Designing a minibinder for the thioesterase YigI

The target is the medium/long-chain acyl-CoA thioesterase YigI from Planctomycetota.

Target sequence: MRIYDFLGIRVDSAGGRKARLRLPWRPELTQPLGYVHGGIIATLADAAAGWALFPEVERAEGCTTLQMQVNFLAPVVKTDMVAVAKIVRLGRTTALMDVEVKTGRTLCAKALVTYHIKR

Starting binder: DRERRERLIREFFESLLGDVGVPFEVKFPEELGDNVVVAQALADDVSDEDVRRVKRLLRKRGFNFFVKYINTPEGSYVDFVVVAVSEERVERAR

Folding the sequences together gives this model.
Amino acid sequence: MRIYDFLGIRVDSAGGRKARLRLPWRPELTQPLGYVHGGIIATLADAAAGWALFPEVERAEGCTTLQMQVNFLAPVVKTDMVAVAKIVRLGRTTALMDVEVKTGRTLCAKALVTYHIKR
Amino acid sequence: DRERRERLIREFFESLLGDVGVPFEVKFPEELGDNVVVAQALADDVSDEDVRRVKRLLRKRGFNFFVKYINTPEGSYVDFVVVAVSEERVERAR
């Protein structure tokens, strides 16, 4: 995905209804106060949710985000982020993922992400 | 540059998988990001034993991966999707 290359998102692991992604910090990711922009954190969470689902779909069909809710719990300042996503429910046409985004030991965001699975 | 990085990574995986006796194509799908590599083979060319051997080779070198079976009107394929791949990671695995 071109957004991955643009932002620097990397996939550390995927499979077993789980995925771990990372986004190395860069100054271009920040808003004026020096915190990583909330939209960037949300993009990482969405990507992680997609990678938790990707190994579990049988074909290279379209999967699209239907809904995402993100709670931003702590600012991210000059540190890398790691997102861990897990499938909560895998149905035939929809899937729900839970995503935690951390910097070090600090939980900086928590998300619930619903994907539509196009057959 | 990207082309040089991909050539080095391709050569590594072609060498690693060469003894399996299956004609793999090593791909760098742009839609999956720049640290994901796919070794793809026609399903008809791959036995269950071949899959197990590829898994062992990848695990021995510490790679994280999963296997996808893809069916299309043009053919059926087995994809070994390897994540967290970089020049540095490949060099450590040599």
């Amino acid at each position: 995905m071109r957004i991955y290359d643009f932002l620097g998102i990397r996939v550390d692991s995927a499979g077993g209804r789980k995925a771990r992604l990372r986004l190395p910090w860069r100054p271009e990711l920040t808003q004026p106060l020096g915190y990583v922009h909330g939209g960037i954190i949300a993009t990482l969470a969405d990507a992680a949710a997609g990678w938790a689902l990707f190994p579990e779909v049988e074909r290279a069909e379209g999967c699209t985000t239907l809904q995402m809710q993100v709670n931003f719990l702590a600012p991210v300042v000059k540190t890398d982020m790691v997102a861990v996503a897990k499938i909560v429910r895998l149905g035939r046409t929809t899937a729900l993922m839970d995503v935690e985004v951390k910097t070090g030991r600090t939980l900086c965001a928590k998300a619930l992400v619903t994907y539509h699975i196009k057959r | 540059d990207r082309e040089r990085r991909e050539r080095l990574i391709r050569e590594f995986f072609e060498s690693l998988l060469g003894d399996v006796g299956v004609p793999f194509e090593v791909k760098f799908p742009e839609e999956l990001g720049d640290n994901v590599v796919v070794a793809q083979a026609l399903a008809d060319d791959v036995s269950d034993e071949d899959v197990r051997r590829v898994k062992r080779l990848l695990r021995k070198r510490g790679f994280n991966f999963f296997v996808k079976y893809i069916n299309t009107p043009e053919g059926s394929y087995v994809d070994f999707v390897v994540v967290a791949v970089s020049e540095e990671r490949v060099e450590r695995a040599r």

Nothing here has been measured: all structures and effects on binding are a model's predictions.

1. Problem: Are the binder swaps E31N, N35L and V83I likely to harm binding? Solution: Yes, they are likely harmful, so the starting design remains the template, the best design so far. In it, loop residue E31 grazes target M1, loop residue N35 hydrogen-bonds to the backbone of target V11, and strand residue V83 rests against target V11, S13 and W51. Leucine cannot make N35's bond, but the variant has no reliable pose and no swap can be singled out.

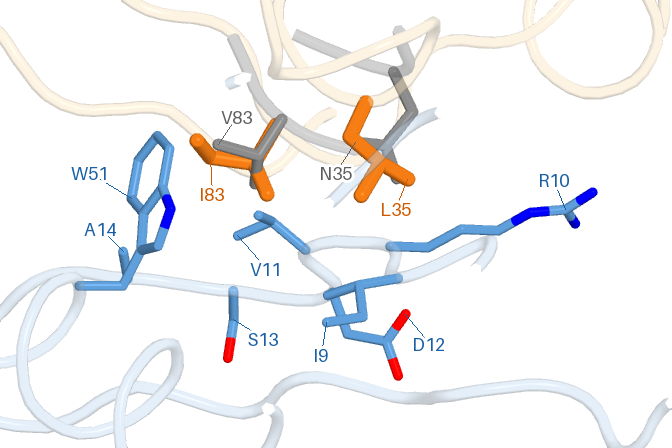
V83I and N35L overlaid on the template's pose near target V11, S13 and W51, with old side chains gray, new ones orange and target residues blue. In every panel, a dashed line is a polar contact in that particular model; the text follows the consensus of the predictions, so the two can differ.

2. Problem: Predict the direction in which K68R with A84K shifts affinity. Solution: Downward; affinity likely drops sharply. The template's strand residue K68 lies against target F54 and hydrogen-bonds to the backbones of F54 and V57. Its loop residue A84 pairs backbones with target V11 and touches D12. Either larger side chain might crowd its site, but the variant cannot be placed with confidence.

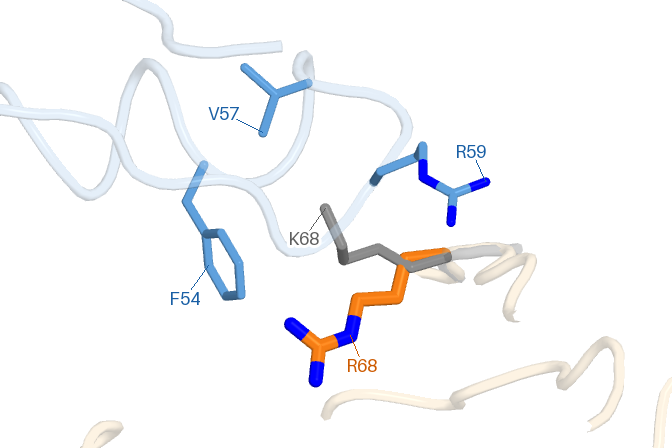
K68R overlaid on the template's pose, with target F54, V57 and R59.

3. Problem: True or false: V83W would boost affinity. Solution: False; predicted affinity goes down. No dependable pose emerges. Valine already fits against target V11, S13 and W51, and tryptophan is probably too bulky for that space.

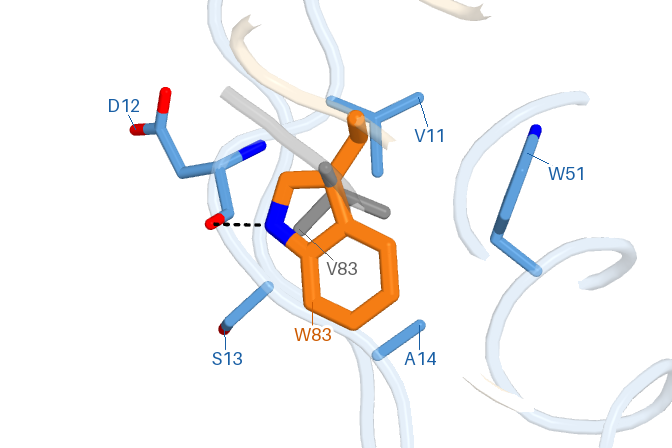
V83W beside target V11, S13 and W51.

4. Problem: Gain, loss or no change from F65Y with F66W? Solution: A predicted loss. On the binder's third strand, F65 only brushes target A14, while F66 nestles among A14, W51, F54 and P55. Enlarging the more engaged ring is the likelier cause, though the swaps come together and the variant's pose is uncertain.

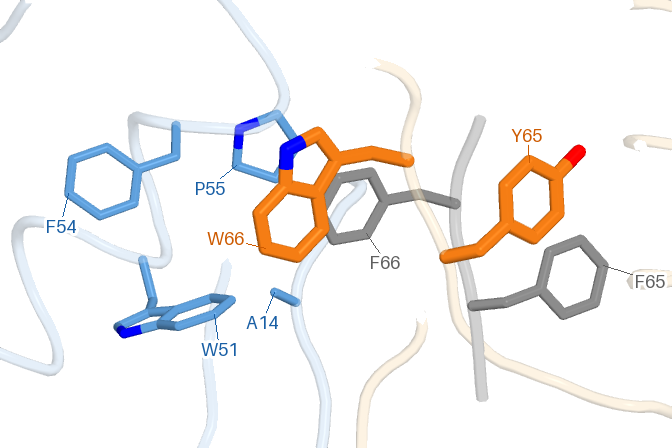
F66W and F65Y with target A14, W51, F54 and P55.

5. Problem: Is the F66Y variant predicted to strengthen or weaken binding? Solution: It is predicted to weaken it greatly. Tyrosine adds only a hydroxyl, yet the model finds no convincing pose. The nonpolar patch around target W51, F54 and P55 may offer that group neither room nor a hydrogen-bond partner.

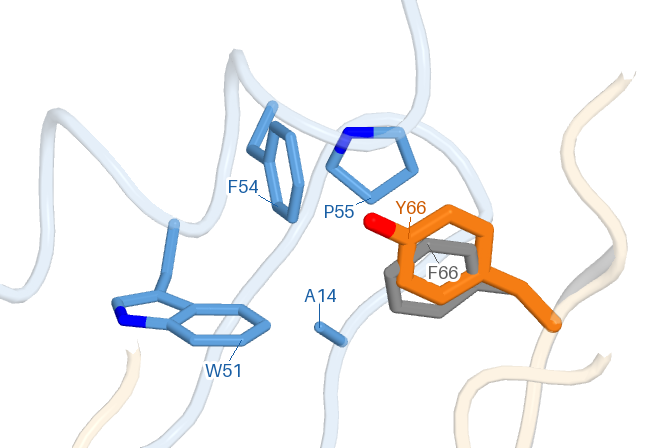
F66Y overlaid on the template's pose, with target A14, W51, F54 and P55.

6. Problem: Is binding worse or better with E30P and L32Y? Solution: Far better, by prediction, and this variant becomes the template. In a binder loop, P30 rests on target R2, replacing E30's backbone bond to target M1. Y32 lies against target W51, where leucine touched both W51 and F54. Elsewhere, binder Y69 gains a backbone bond to target E58 and contact with E58 and R59, while binder F66 leaves target A14 and binder K68 loses its bond to target F54. A stiffer loop and ring-to-ring contact may reseat the binder, but neither swap is tested alone.

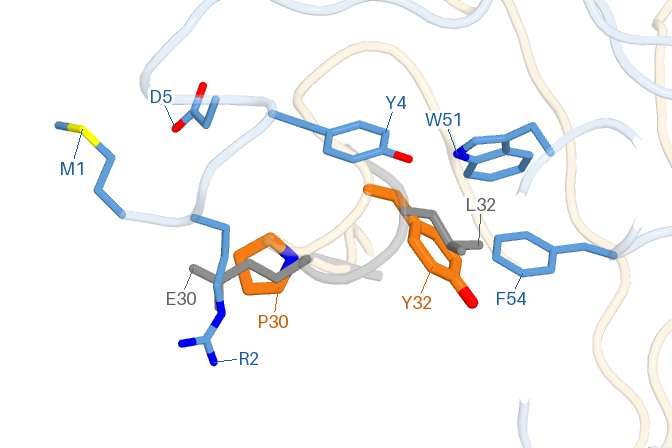
L32Y and E30P near target M1, R2, W51 and F54.

7. Problem: Are N64L and F66M likely to harm binding? Solution: Yes, likely very harmful. Binder N64, in a loop, hydrogen-bonds to the backbone of target A14, which leucine's side chain cannot do. Methionine removes the flat ring that meets target W51, F54 and P55. Either loss could matter, and no trustworthy pose shows which.

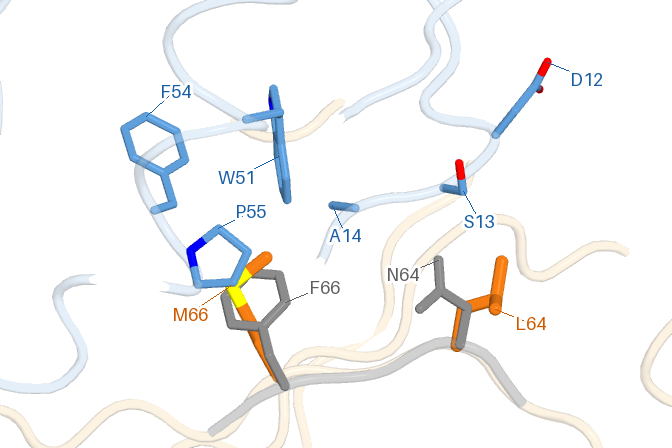
F66M and N64L overlaid on the template's pose near target A14, W51, F54 and P55.

8. Problem: Predict the direction in which G33P shifts affinity. Solution: Upward; affinity likely rises, and the swap joins the template. This loop glycine only skims target Y4 and D5, whereas proline sits against Y4, I9, V11 and W51. Its ring probably fills a hydrophobic hollow while limiting the loop's flexibility.

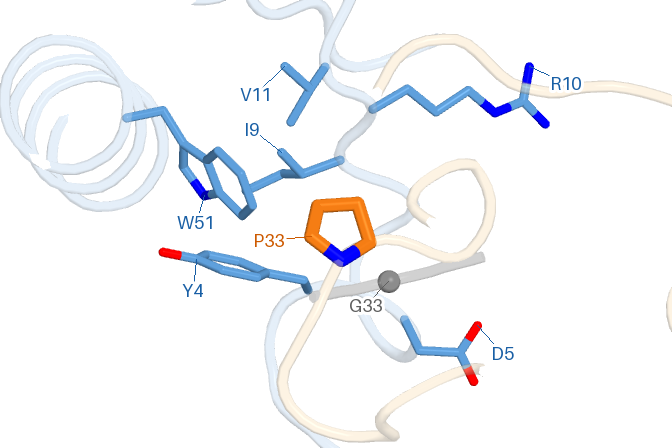
G33P among target Y4, I9, V11 and W51.

9. Problem: True or false: P30F with V67A would boost affinity. Solution: False; predicted affinity goes down. Binder F30 leans on target R2, which P30 now only grazes, and strand position 67 stays at the fringe of target E58. Binder N64 gains contact with target S13, and binder K68 regains its bond to target F54. However, binder Y69 loses its hold on target E58, and binder V83 parts from target W51. Removing the proline may let the binder shift, though V67A could also contribute.

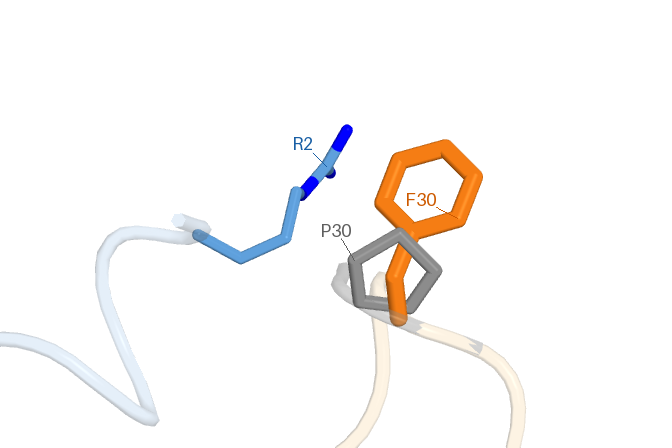
P30F beside target R2.

10. Problem: Gain, loss or no change from S76E? Solution: Essentially no change is predicted, so the template stays. Binder S76, on the fourth strand, has no lasting target contact, while glutamate forms a salt bridge with target R59. Such a pair may barely repay the cost of pulling both charges from water.

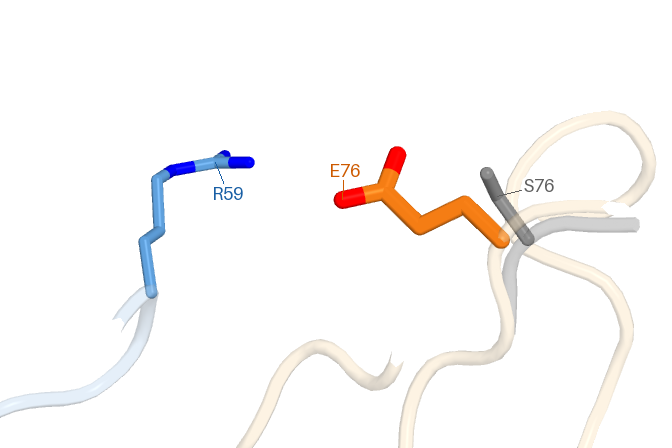
S76E with target R59.

11. Problem: Is the variant with N64M, F66V and V67R predicted to strengthen or weaken binding? Solution: It is predicted to weaken it greatly. Binder M64 touches target S13 but gives up the bond to A14. Binder V66 reaches only target P55, abandoning W51 and F54. Binder R67 gains a salt bridge with target E58, apparently too little to offset those losses.

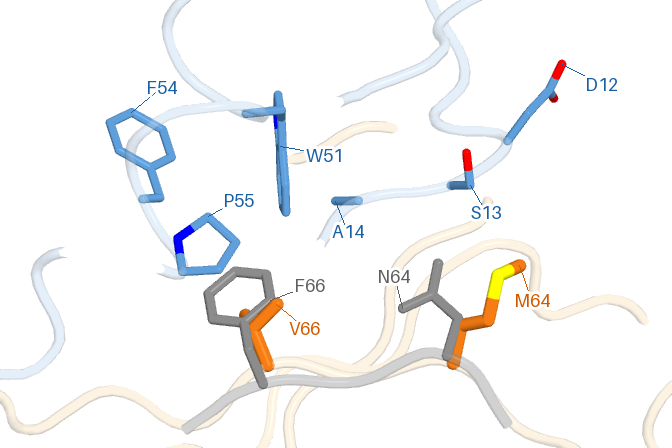
F66V and N64M near target S13, A14, W51, F54 and P55.

12. Problem: Is binding worse or better with N64D? Solution: Worse, by prediction. The bond to target A14's backbone disappears, and the aspartate only brushes target D12 and S13. It matches asparagine in size but lacks the amide's hydrogen-bond donor, and its charge may be unwelcome near D12.

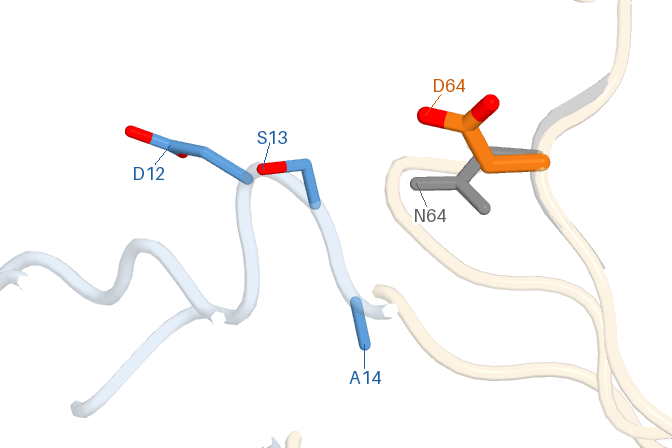
N64D beside target D12, S13 and A14.

13. Problem: Is K68M likely to harm binding? Solution: Yes, it is likely harmful. Binder K68 now makes only glancing contact with target E58 and A60, and methionine just grazes target F54. These contacts explain little, although lysine's positive charge may help near E58.

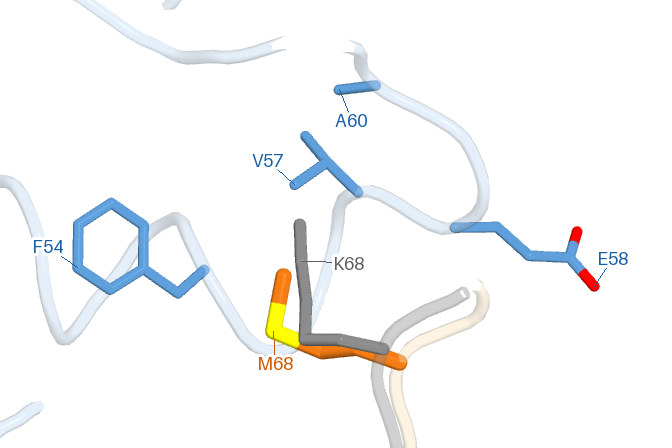
K68M with target F54, E58 and A60.

14. Problem: Predict the direction in which Y69M shifts affinity. Solution: Downward; affinity likely drops. This strand position keeps its backbone bond to target E58 and its contact with R59, but no longer presses against E58. Binder N64 gains contact with target S13, while binder V83 loses target W51. Tyrosine's broad ring probably covers this target loop better than a flexible chain does.

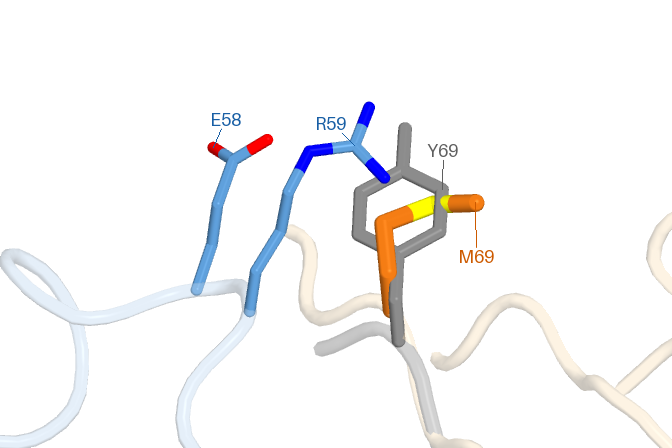
Y69M against target E58 and R59.

15. Problem: True or false: K68N would boost affinity. Solution: False; predicted affinity goes down. Asparagine only skirts target F54, P55 and E58, though binder N64 picks up contact with target S13. As with methionine, lost charge is a plausible cause. Arginine fared badly too, but alongside A84K, so it does not test that idea.

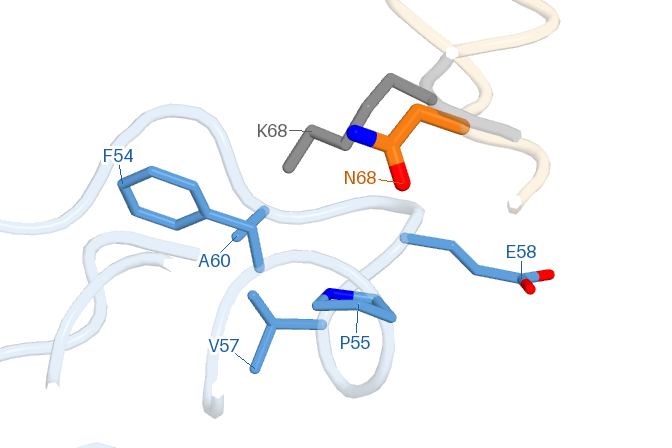
K68N near target F54, P55 and E58.

16. Problem: Gain, loss or no change from the binder swaps E14A, F65V and V67A? Solution: A predicted gain, and all three enter the template. Binder positions 14, in the first helix, and 65 have no lasting target contact before or after. Binder A67 hydrogen-bonds through its backbone to target E58, which valine only grazed. The binder's second helix also gains salt bridges, from D48 to target R59 and from K55 to target E58. Smaller side chains may let this target loop settle closer, but V67A made no such bond when paired with P30F, so the credit belongs to the combination.

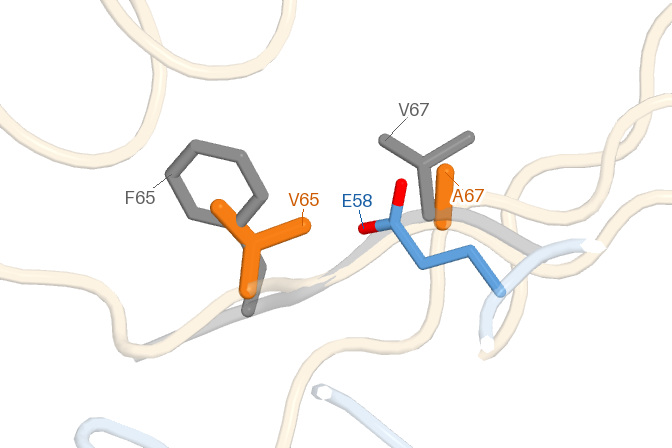
V67A and F65V, shown with target E58.

17. Problem: Is the variant with E31V, N35M and K55R predicted to strengthen or weaken binding? Solution: It is predicted to weaken it greatly. Binder V31 gains a backbone bond to target M1, where glutamate only brushed target Y4, and binder R55 keeps the salt bridge with target E58. Binder M35 still touches target R10 but loses the bond to V11's backbone. The binder's D48 bridge to R59, A67 bond to E58 and A84 bond to V11 also vanish. Losing N35 may loosen the interface, as the N35L variant also suggests, but neither variant isolates it.

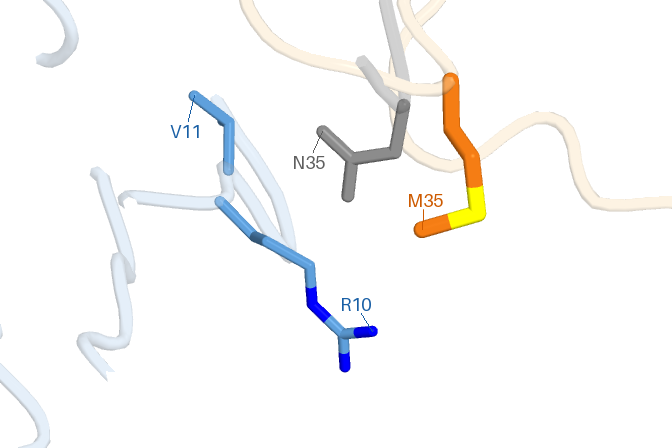
N35M beside target R10 and V11.

The best design is variant 16, which carries E14A, E30P, L32Y, G33P, F65V and V67A. It is predicted to bind far better than the starting design, with a confidently modelled interface.

Final binder: DRERRERLIREFFASLLGDVGVPFEVKFPPEYPDNVVVAQALADDVSDEDVRRVKRLLRKRGFNVFAKYINTPEGSYVDFVVVAVSEERVERAR

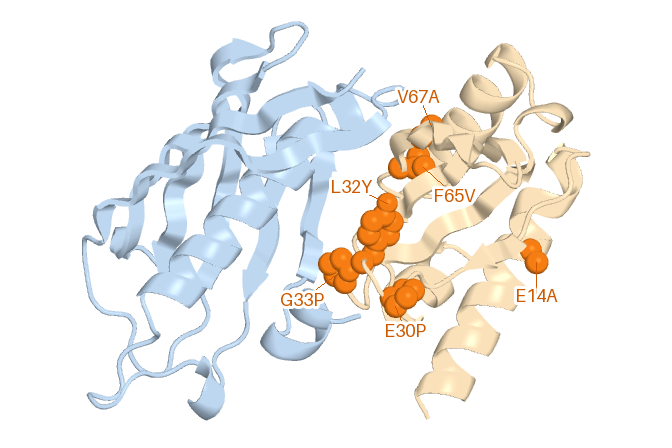
The final complex, with the target pale blue, the binder pale orange and side chains that differ from the start as orange spheres.

The predictions favor a close-fitting nonpolar surface around target W51, supplied by binder Y32, P33, V36, F66, V81 and V83. They favor proline at binder position 33, phenylalanine at 66 and a compact valine at 83. The P30 and Y32 pair is favored as a unit.

Along target V11 to A14, the predictions favor hydrogen bonds to the backbone, made by the amides of binder N35 and N64 and the main chain of binder A84. At target E58 and R59, they favor binder Y69's ring, lysine at 68, and a small residue at 67 in combination with E14A and F65V, which brings salt bridges from binder D48 and K55.

The predictions argue against tryptophan at binder position 83, a hydroxyl on the ring at 66, an acid at 64, and nonpolar replacements for either asparagine. They give no reason to expect tighter binding from an added salt bridge alone.